# Mutational analysis of a minibinder against an MqsR family toxin

The target was a bacterial MqsR family toxin from a type II toxin-antitoxin system.

Target sequence: MVSRESILMTDTPYYSLEKIKRLLRNSDTRIITRRDRQEAAALGYADDDEMVDRVSQVTLDEFKKKMPSEDMPGYWQDVYNSIEPDGTKIYIKLQIREESGVIISFKRK

Starting binder sequence: QQQQQLPEFVTKKQLRHQLARARAYGVPPEIVDRLARQVEAAKEDDNEKLKELFQENSSEIKAARAAQ

Folding the sequences together gives this model.
């Protein structure tokens, strides 16, 4: 049974988007996977700095849902749906892991 | 550690995405138009040239943004 409080929590990110952005701006607190780099390159992102700059433009209005992390019990993943300047829809999934900002997904939707 | 993940395959569509973003970021039109002419002149099956353009465009766009 879904309560009113559960519905409202579903409508907000699990992690602070502003904290994620701060952590991603410092390479010492940034985690991006090889798969994410490959998928972002398909969208024209040539390096980590370009990906981080794009995430810095994500807004709370673009938040879609939060979901449990399958690989790390107790962690969540926040899903954002955003749009490239040319209209291409993209899927960005973010997490905080032990004081690092993590890009879990960065790909065409 | 960046630039270690150059894609195995680059398309002209990827390059057009790259340039559309550059224009949205305010890179001067004369720069974007020059890069676009290089992209459109390349053959779609010339993957080595397309990969070269991908890296060169990234560098040129960053330099242009830094000059602003």
């Amino acid at each position: 049974m879904v309560s009113r409080e559960s519905i409202l929590m579903t409508d907000t990110p699990y992690y602070s988007l502003e904290k994620i952005k701060r952590l991603l701006r410092n390479s010492d607190t940034r985690i991006i996977t090889r798969r994410d780099r490959q998928e972002a390159a398909a969208l024209g992102y040539a390096d980590d700095d370009e990906m981080v700059d794009r995430v810095s433009q994500v807004t709370l209005d673009e938040f879609k849902k939060k979901m449990p992390s399958e690989d790390m019990p107790g962690y969540w993943q926040d899903v954002y749906n955003s749009i490239e300047p040319d209209g291409t829809k993209i899927y960005i999934k973010l997490q905080i892991r032990e004081e690092s900002g993590v890009i879990i997904s960065f790909k065409r939707k | 550690q960046q630039q270690q993940q150059l894609p195995e395959f680059v398309t002209k569509k990827q390059l057009r995405h790259q340039l559309a973003r550059a224009r949205a970021y305010g890179v001067p039109p004369e720069i974007v138009d020059r890069l676009a002419r290089q992209v459109e002149a390349a053959k779609e099956d010339d993957n080595e040239k397309l990969k070269e353009l991908f890296q060169e465009n990234s560098s040129e766009i960053k330099a242009a943004r830094a000059a602003q």

All structures and outcomes described here were computed, and none rests on a measured affinity.

## 1. Q18T + R65Y

Introducing Q18T + R65Y produced a large decline in predicted binding. In the parent sequence, Q18 on the binder's first helix had grazed target G44 and A46, while R65 on its third helix formed a salt bridge with target D53. Tyrosine cannot supply that charge, but the variant could not be placed reliably on the target, and neither mutation could be singled out. The parent sequence was retained.

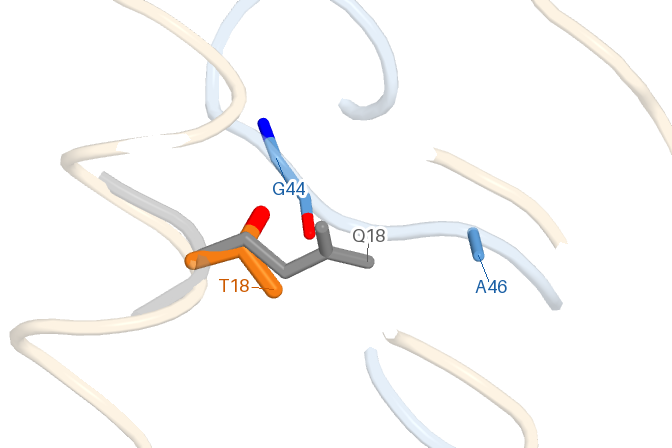
Q18T near target G44 and A46, with the variant overlaid on the parent pose and the old side chain in gray, the new one in orange and target residues in blue. Each close-up shows one of several predicted models, with close polar atoms joined by dashes; a bond that most other predictions lack is treated as absent in the text.

## 2. Q2N

Q2N appeared to leave predicted affinity about the same. In the binder's N-terminal loop, glutamine had rested against target D47 and D48 and hydrogen-bonded to D49. The shorter asparagine bonded to target D47 and D49 and to the backbone of D48 and D49, while binder Q3 and Q5 also gained hydrogen bonds. These additions brought no clear benefit, and the mutation was not adopted here.

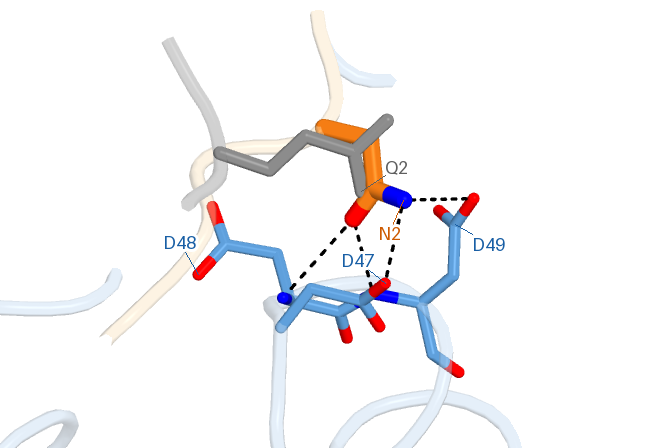
Q2N beside target D47, D48 and D49.

## 3. Q2H + Q18I

Relative to the parent sequence, Q2H + Q18I made the modelled interaction much weaker. Histidine replaced the binder amide beside target D47–D49, and isoleucine put a branched hydrocarbon near target G44 and A46. No dependable binding geometry emerged, so the cause remained unresolved and both mutations were discarded.

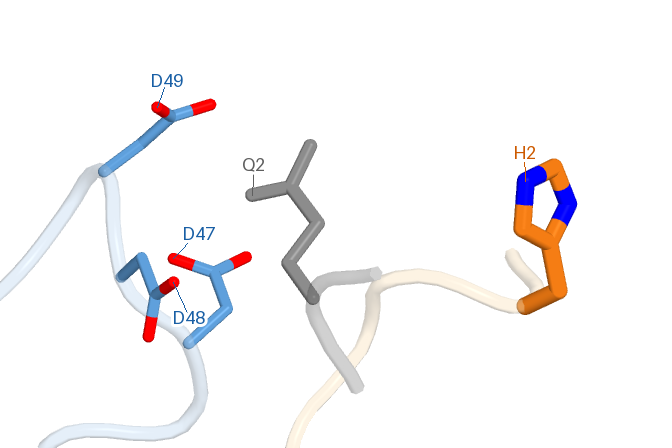
Q2H near target D47, D48 and D49, with the variant overlaid on the parent pose.

## 4. R21E

R21E greatly weakened the predicted association and was rejected. From the binder's first helix, R21 had formed a salt bridge with target E50, hydrogen-bonded to the backbone of G44 and lain against Y45 and P85. The variant's placement was uncertain, but glutamate would be expected to repel target E50 and could not replace arginine as a hydrogen-bond donor.

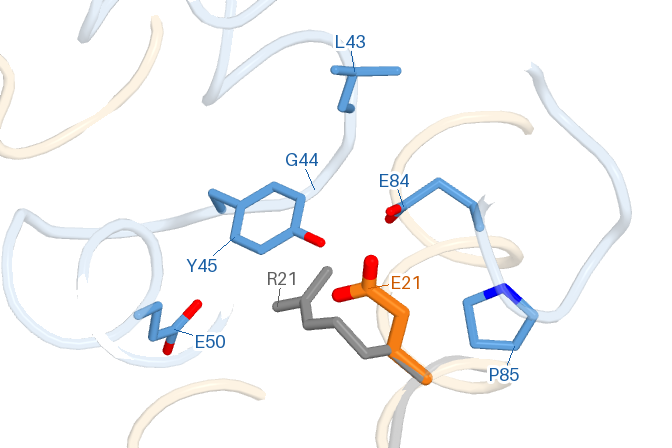
R21E among target L43, G44, Y45, E50, E84 and P85, with the variant overlaid on the parent pose.

## 5. Q3L + R21K

Q3L + R21K was computed to bind far worse than the parent sequence and was set aside. Binder Q3 had made no persistent contact, and the variant had no well-defined position on the target. Lysine preserved the charge at binder position 21, so the loss may mean that arginine's broad guanidinium group was needed to engage target G44 and E50 together. A contribution from Q3L could not be excluded.

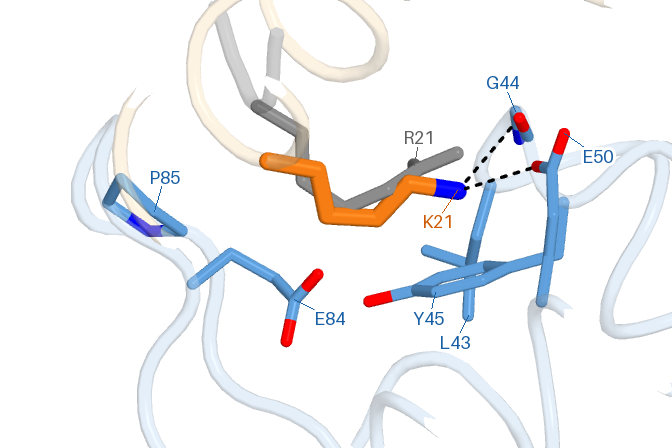
R21K among target L43, G44, Y45, E50, E84 and P85.

## 6. Q18K

With Q18K came a decline in predicted binding. Although binder Q18 had only brushed target G44 and A46, the lysine variant could not be positioned with confidence. A positive charge near target E50 thus offered no evident advantage, and glutamine was kept.

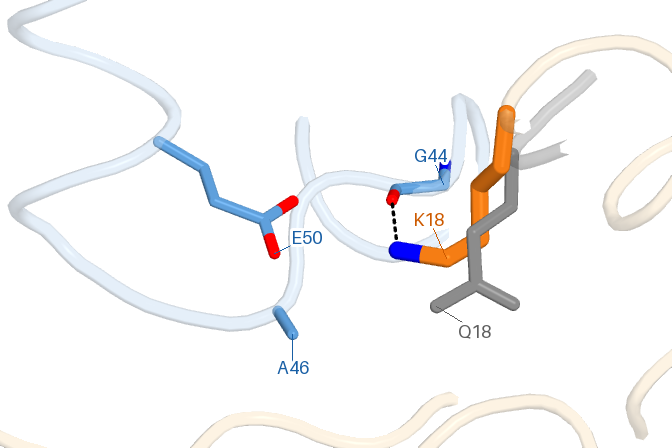
Q18K near target G44, A46 and E50.

## 7. F54V

F54V registered as a likely loss of affinity in the prediction and was not retained. On the binder's third helix, F54 had covered target A41, G44, Y45 and A46, whereas valine reached only A46. The binder shifted: its H17 exchanged a hydrogen bond with target D86 for one with E84, and its Q2 lost the bond to target D49. The broad ring probably helped seat the binder on this uncharged patch.

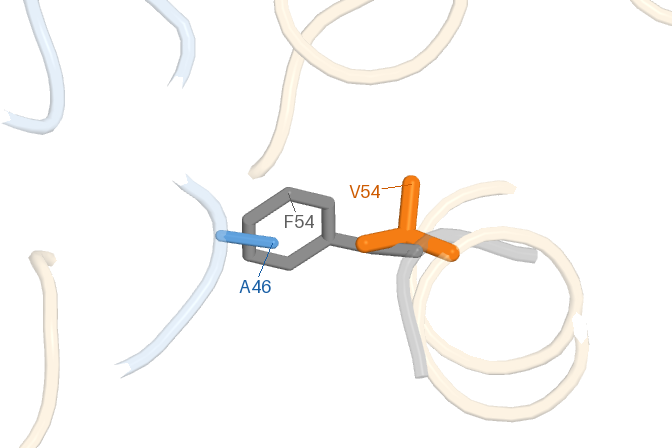
F54V beside target A46, with the parent binder overlaid on the variant's pose.

## 8. Q18M

Q18M made the modelled interaction weaker than that of the parent sequence, which was kept. Methionine resembles glutamine in length but lacks its amide, and this variant also failed to settle into a reliable pose. Threonine, isoleucine, lysine and methionine at binder position 18 had now all appeared in poorer variants, the last two on their own. Glutamine's faint contact with target G44 and A46 did not explain this sensitivity.

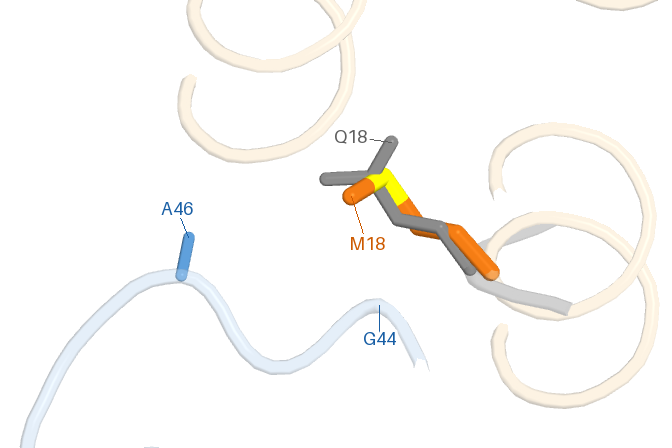
Q18M near target G44 and A46.

## 9. Q5F

Q5F greatly strengthened the predicted association. In the binder's N-terminal loop, glutamine had leaned only on target R34. Phenylalanine instead nestled among target R37, Y45, A46, D47, D48 and M51, and its backbone hydrogen-bonded to that of A46. Burial of the ring against tyrosine, methionine and the aliphatic stem of arginine probably anchored the loop, outweighing the loss of close packing between binder K62 and target E50. This variant became the parent sequence.

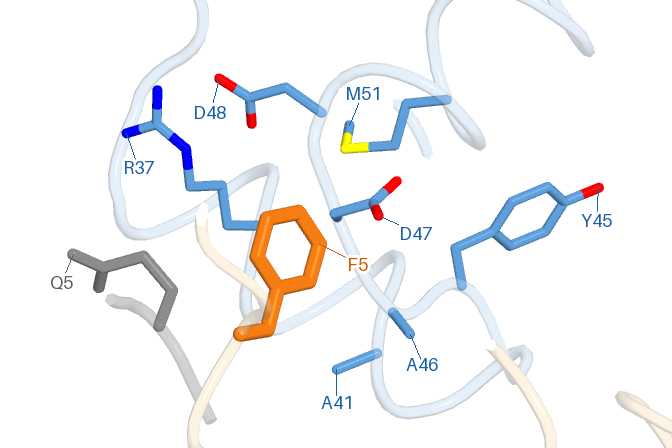
Q5F among target R37, A41, Y45, A46, D47, D48 and M51.

## 10. F5M + R21E

Against the new parent sequence, F5M + R21E was computed to be far worse and was dropped. It removed the binder's ring from beside target Y45 and M51 and reversed the charge facing target E50, leaving no trustworthy pose. R21E had been severely damaging alone and could have accounted for the result, so little could be inferred about methionine.

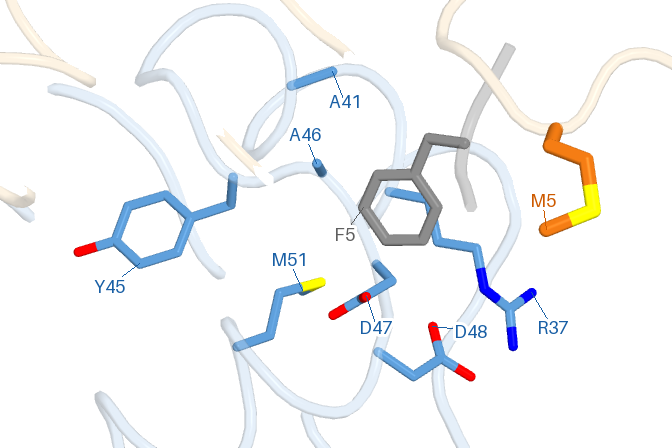
F5M among target R37, A41, Y45, A46, D47, D48 and M51, with the variant overlaid on the parent pose.

## 11. Q2N + E8S

Introducing Q2N + E8S improved predicted binding, and both mutations were carried forward. Binder Q2 had by now merely rested against target D49, whereas asparagine hydrogen-bonded to D47, D49 and the backbone of D49. Neither residue at binder position 8 held a steady contact, although removing a negative charge might have eased the approach to an acidic surface. Q2N had been neutral before F5 was present and E8S was not tested alone, so the credit could not be divided.

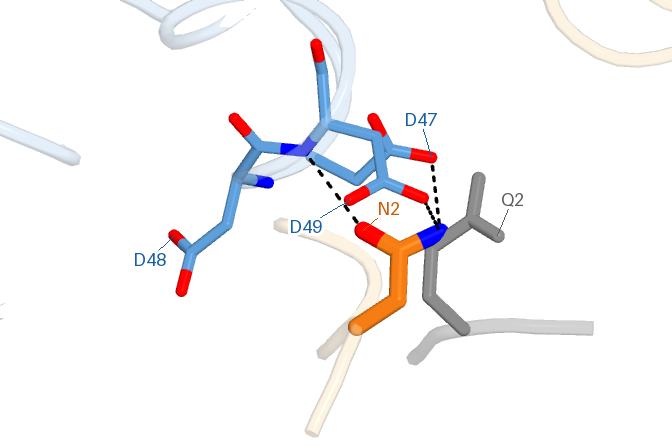
Q2N alongside target D47, D48 and D49.

## 12. Q3N + K62Y

Q3N + K62Y pointed to a loss of predicted affinity, and neither mutation was kept. Binder position 3 remained at the fringe of target A46 and D47. On the binder's third helix, tyrosine gave up the salt bridges that K62 had formed with target D47 and E50 and found no lasting partner. Binder N2 also lost its bond to the backbone of target D49. The missing charge was a plausible cause, though this variant did not isolate it.

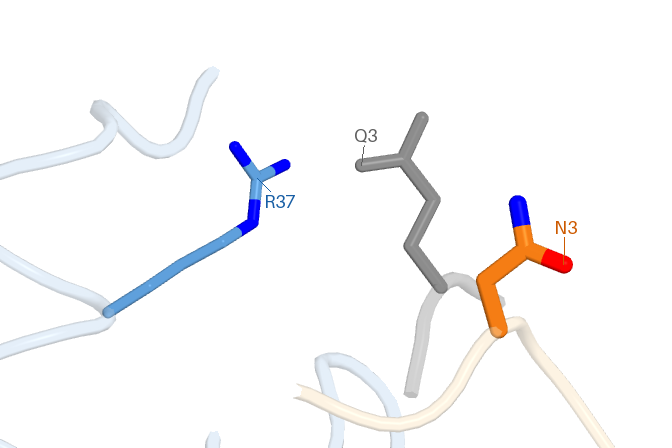
Q3N shown with target R37.

## 13. K62V

Relative to the parent sequence, K62V made the modelled interaction much weaker and was rejected. Short and uncharged, valine lost the salt bridges to target D47 and E50. New contacts from binder H17 to target D86 and from binder R21 to target Y45 did not compensate. Together with the tyrosine variant, this suggested that the acidic pair needed a long, positively charged partner.

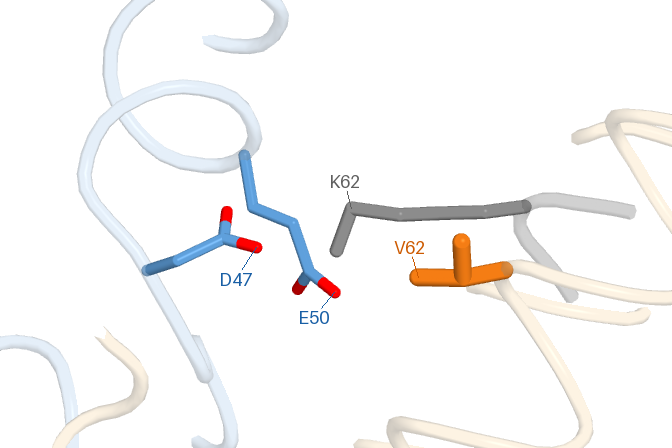
K62V near target D47 and E50.

## 14. Q1M + Y25W

Q1M + Y25W sharply weakened the predicted association, leaving the parent sequence unchanged. Binder position 1 made only glancing contact with target S27 before and after. On the binder's first helix, Y25 had lain against target Q57, whereas the bulkier tryptophan lay against D53 and R54. Losing the Q57 contact may have been costly, but the two mutations were not separated.

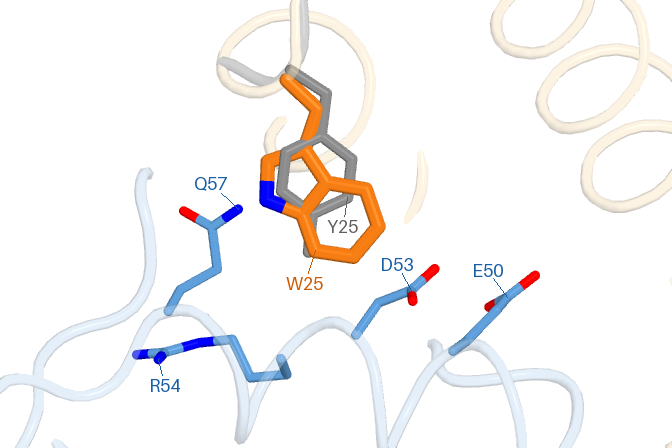
Y25W near target E50, D53, R54 and Q57.

## 15. A24L + Y25T

A24L + Y25T was computed to bind far worse than the parent sequence and was discarded. Leucine met target P85 as alanine had, while threonine left target Q57 and only skimmed P85. Binder K62 also lost its salt bridge to target E50. Both replacements of binder Y25 had therefore given up Q57, consistent with a preference for tyrosine's shape and reach, although crowding by leucine was also possible.

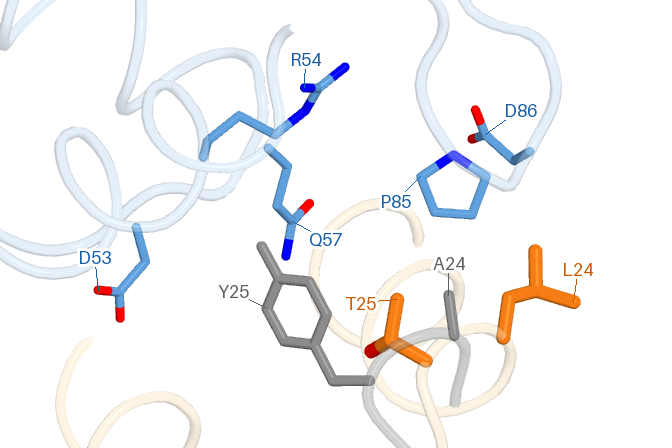
A24L and Y25T with target D53, R54, Q57, P85 and D86.

## 16. I31V

I31V brought an improvement in predicted binding and entered the parent sequence. This position on the binder's second helix had no stable target contact with either side chain. Elsewhere, binder Q3 gained contact with target R37 and a backbone hydrogen bond with D48, and binder A20 settled against target D86. Removing a methylene group may have adjusted the packing of the binder's helices, but any such effect was indirect.

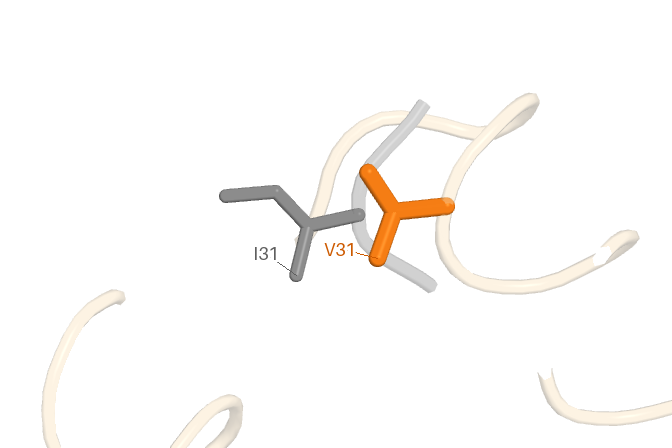
I31V, with no target residue close enough to be drawn.

## 17. Q4E + A20I

Q4E + A20I signalled a large loss of predicted affinity and was not adopted. In the binder's loop, glutamate placed a negative charge against target D47, which glutamine had only grazed. On the first helix, isoleucine touched target P85 as well as D86, while binder H17 and R65 lost their packing against target L43 and D53, respectively. Charge repulsion, added bulk or both may have been responsible.

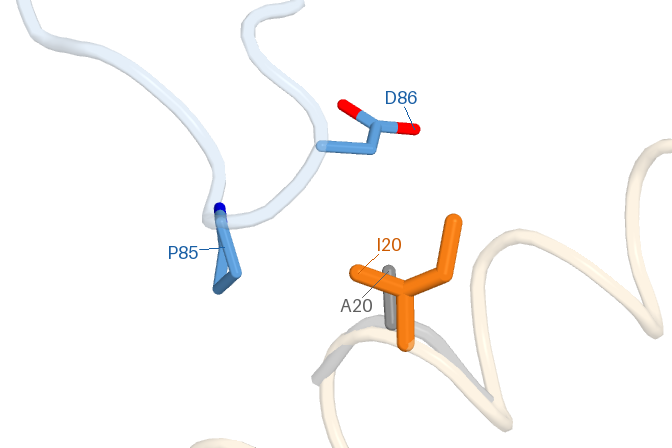
A20I beside target P85 and D86.

## 18. F5M

F5M on its own made the modelled interaction weaker, so phenylalanine was retained. Methionine preserved the backbone hydrogen bond to target A46 and still touched R37, A41, D47 and M51, but no longer reached Y45 or D48. Among other rearrangements, binder Y25 lost a hydrogen bond to target Q57. A flexible hydrophobic chain apparently filled this site less well than a flat aromatic ring.

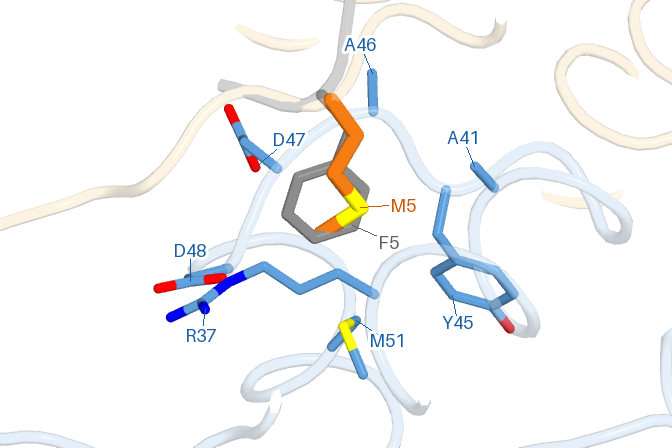
F5M within the site formed by target R37, A41, Y45, A46, D47, D48 and M51.

## 19. Q3L + F54L

Q3L + F54L weakened the predicted association and was not carried forward. At binder position 3, leucine rested on target A46, giving up the contact with R37 and the backbone bond to D48. At position 54, leucine scarcely reached target G44, whereas phenylalanine had covered G44 and A46. Binder N2 also let go of target D47. The reduced coverage echoed F54V, although either mutation could have contributed.

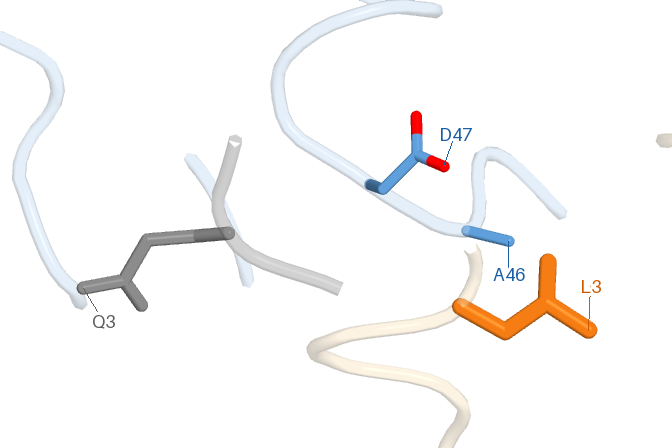
Q3L near target A46 and D47, with the parent binder overlaid on the variant's pose.

## Final design and requirements of the target

The best design was variant 16, which carried Q2N + Q5F + E8S + I31V. It had a confidently modelled interface and was predicted to bind far better than the starting binder.

Final binder sequence: QNQQFLPSFVTKKQLRHQLARARAYGVPPEVVDRLARQVEAAKEDDNEKLKELFQENSSEIKAARAAQ

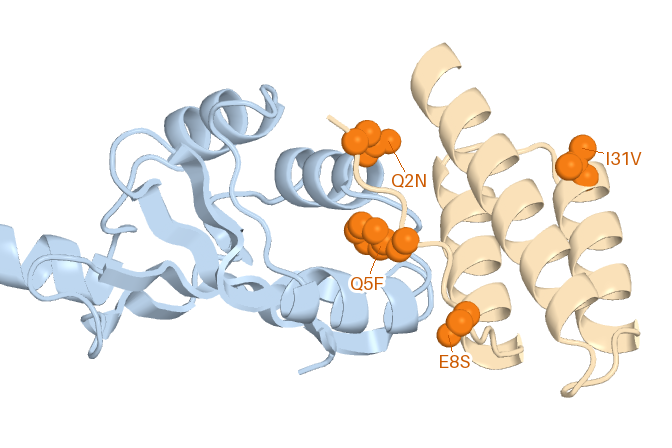
The whole final complex, with the target in pale blue, the binder in pale orange and the side chains that differ from the start as orange spheres.

The predictions favored aromatic side chains on either hand of the target's G44–D47 loop. Binder F5 filled the site bordered by target R37, Y45 and M51, and binder F54 covered target G44 and A46. Aliphatic replacements at either position fared worse.

They also favored long, positively charged side chains facing the target's acidic residues: binder R21 for E50 and the G44 backbone, and K62 for D47 and E50. Binder R65 paired with target D53, although it was never mutated alone. With less certain individual support, the preferred design offered a small amide at position 2 for target D47 and D49, tyrosine at 25 for target Q57, and alanines at 20 and 24 against target D86 and P85. Serine at 8 and valine at 31 made no steady target contact.

The predictions argued against placing negative charge near target D47 or E50, removing the binder's salt bridges, or shrinking its aromatic anchors. They also argued against replacing binder Q18, whose modest contacts understated how sensitive that position was.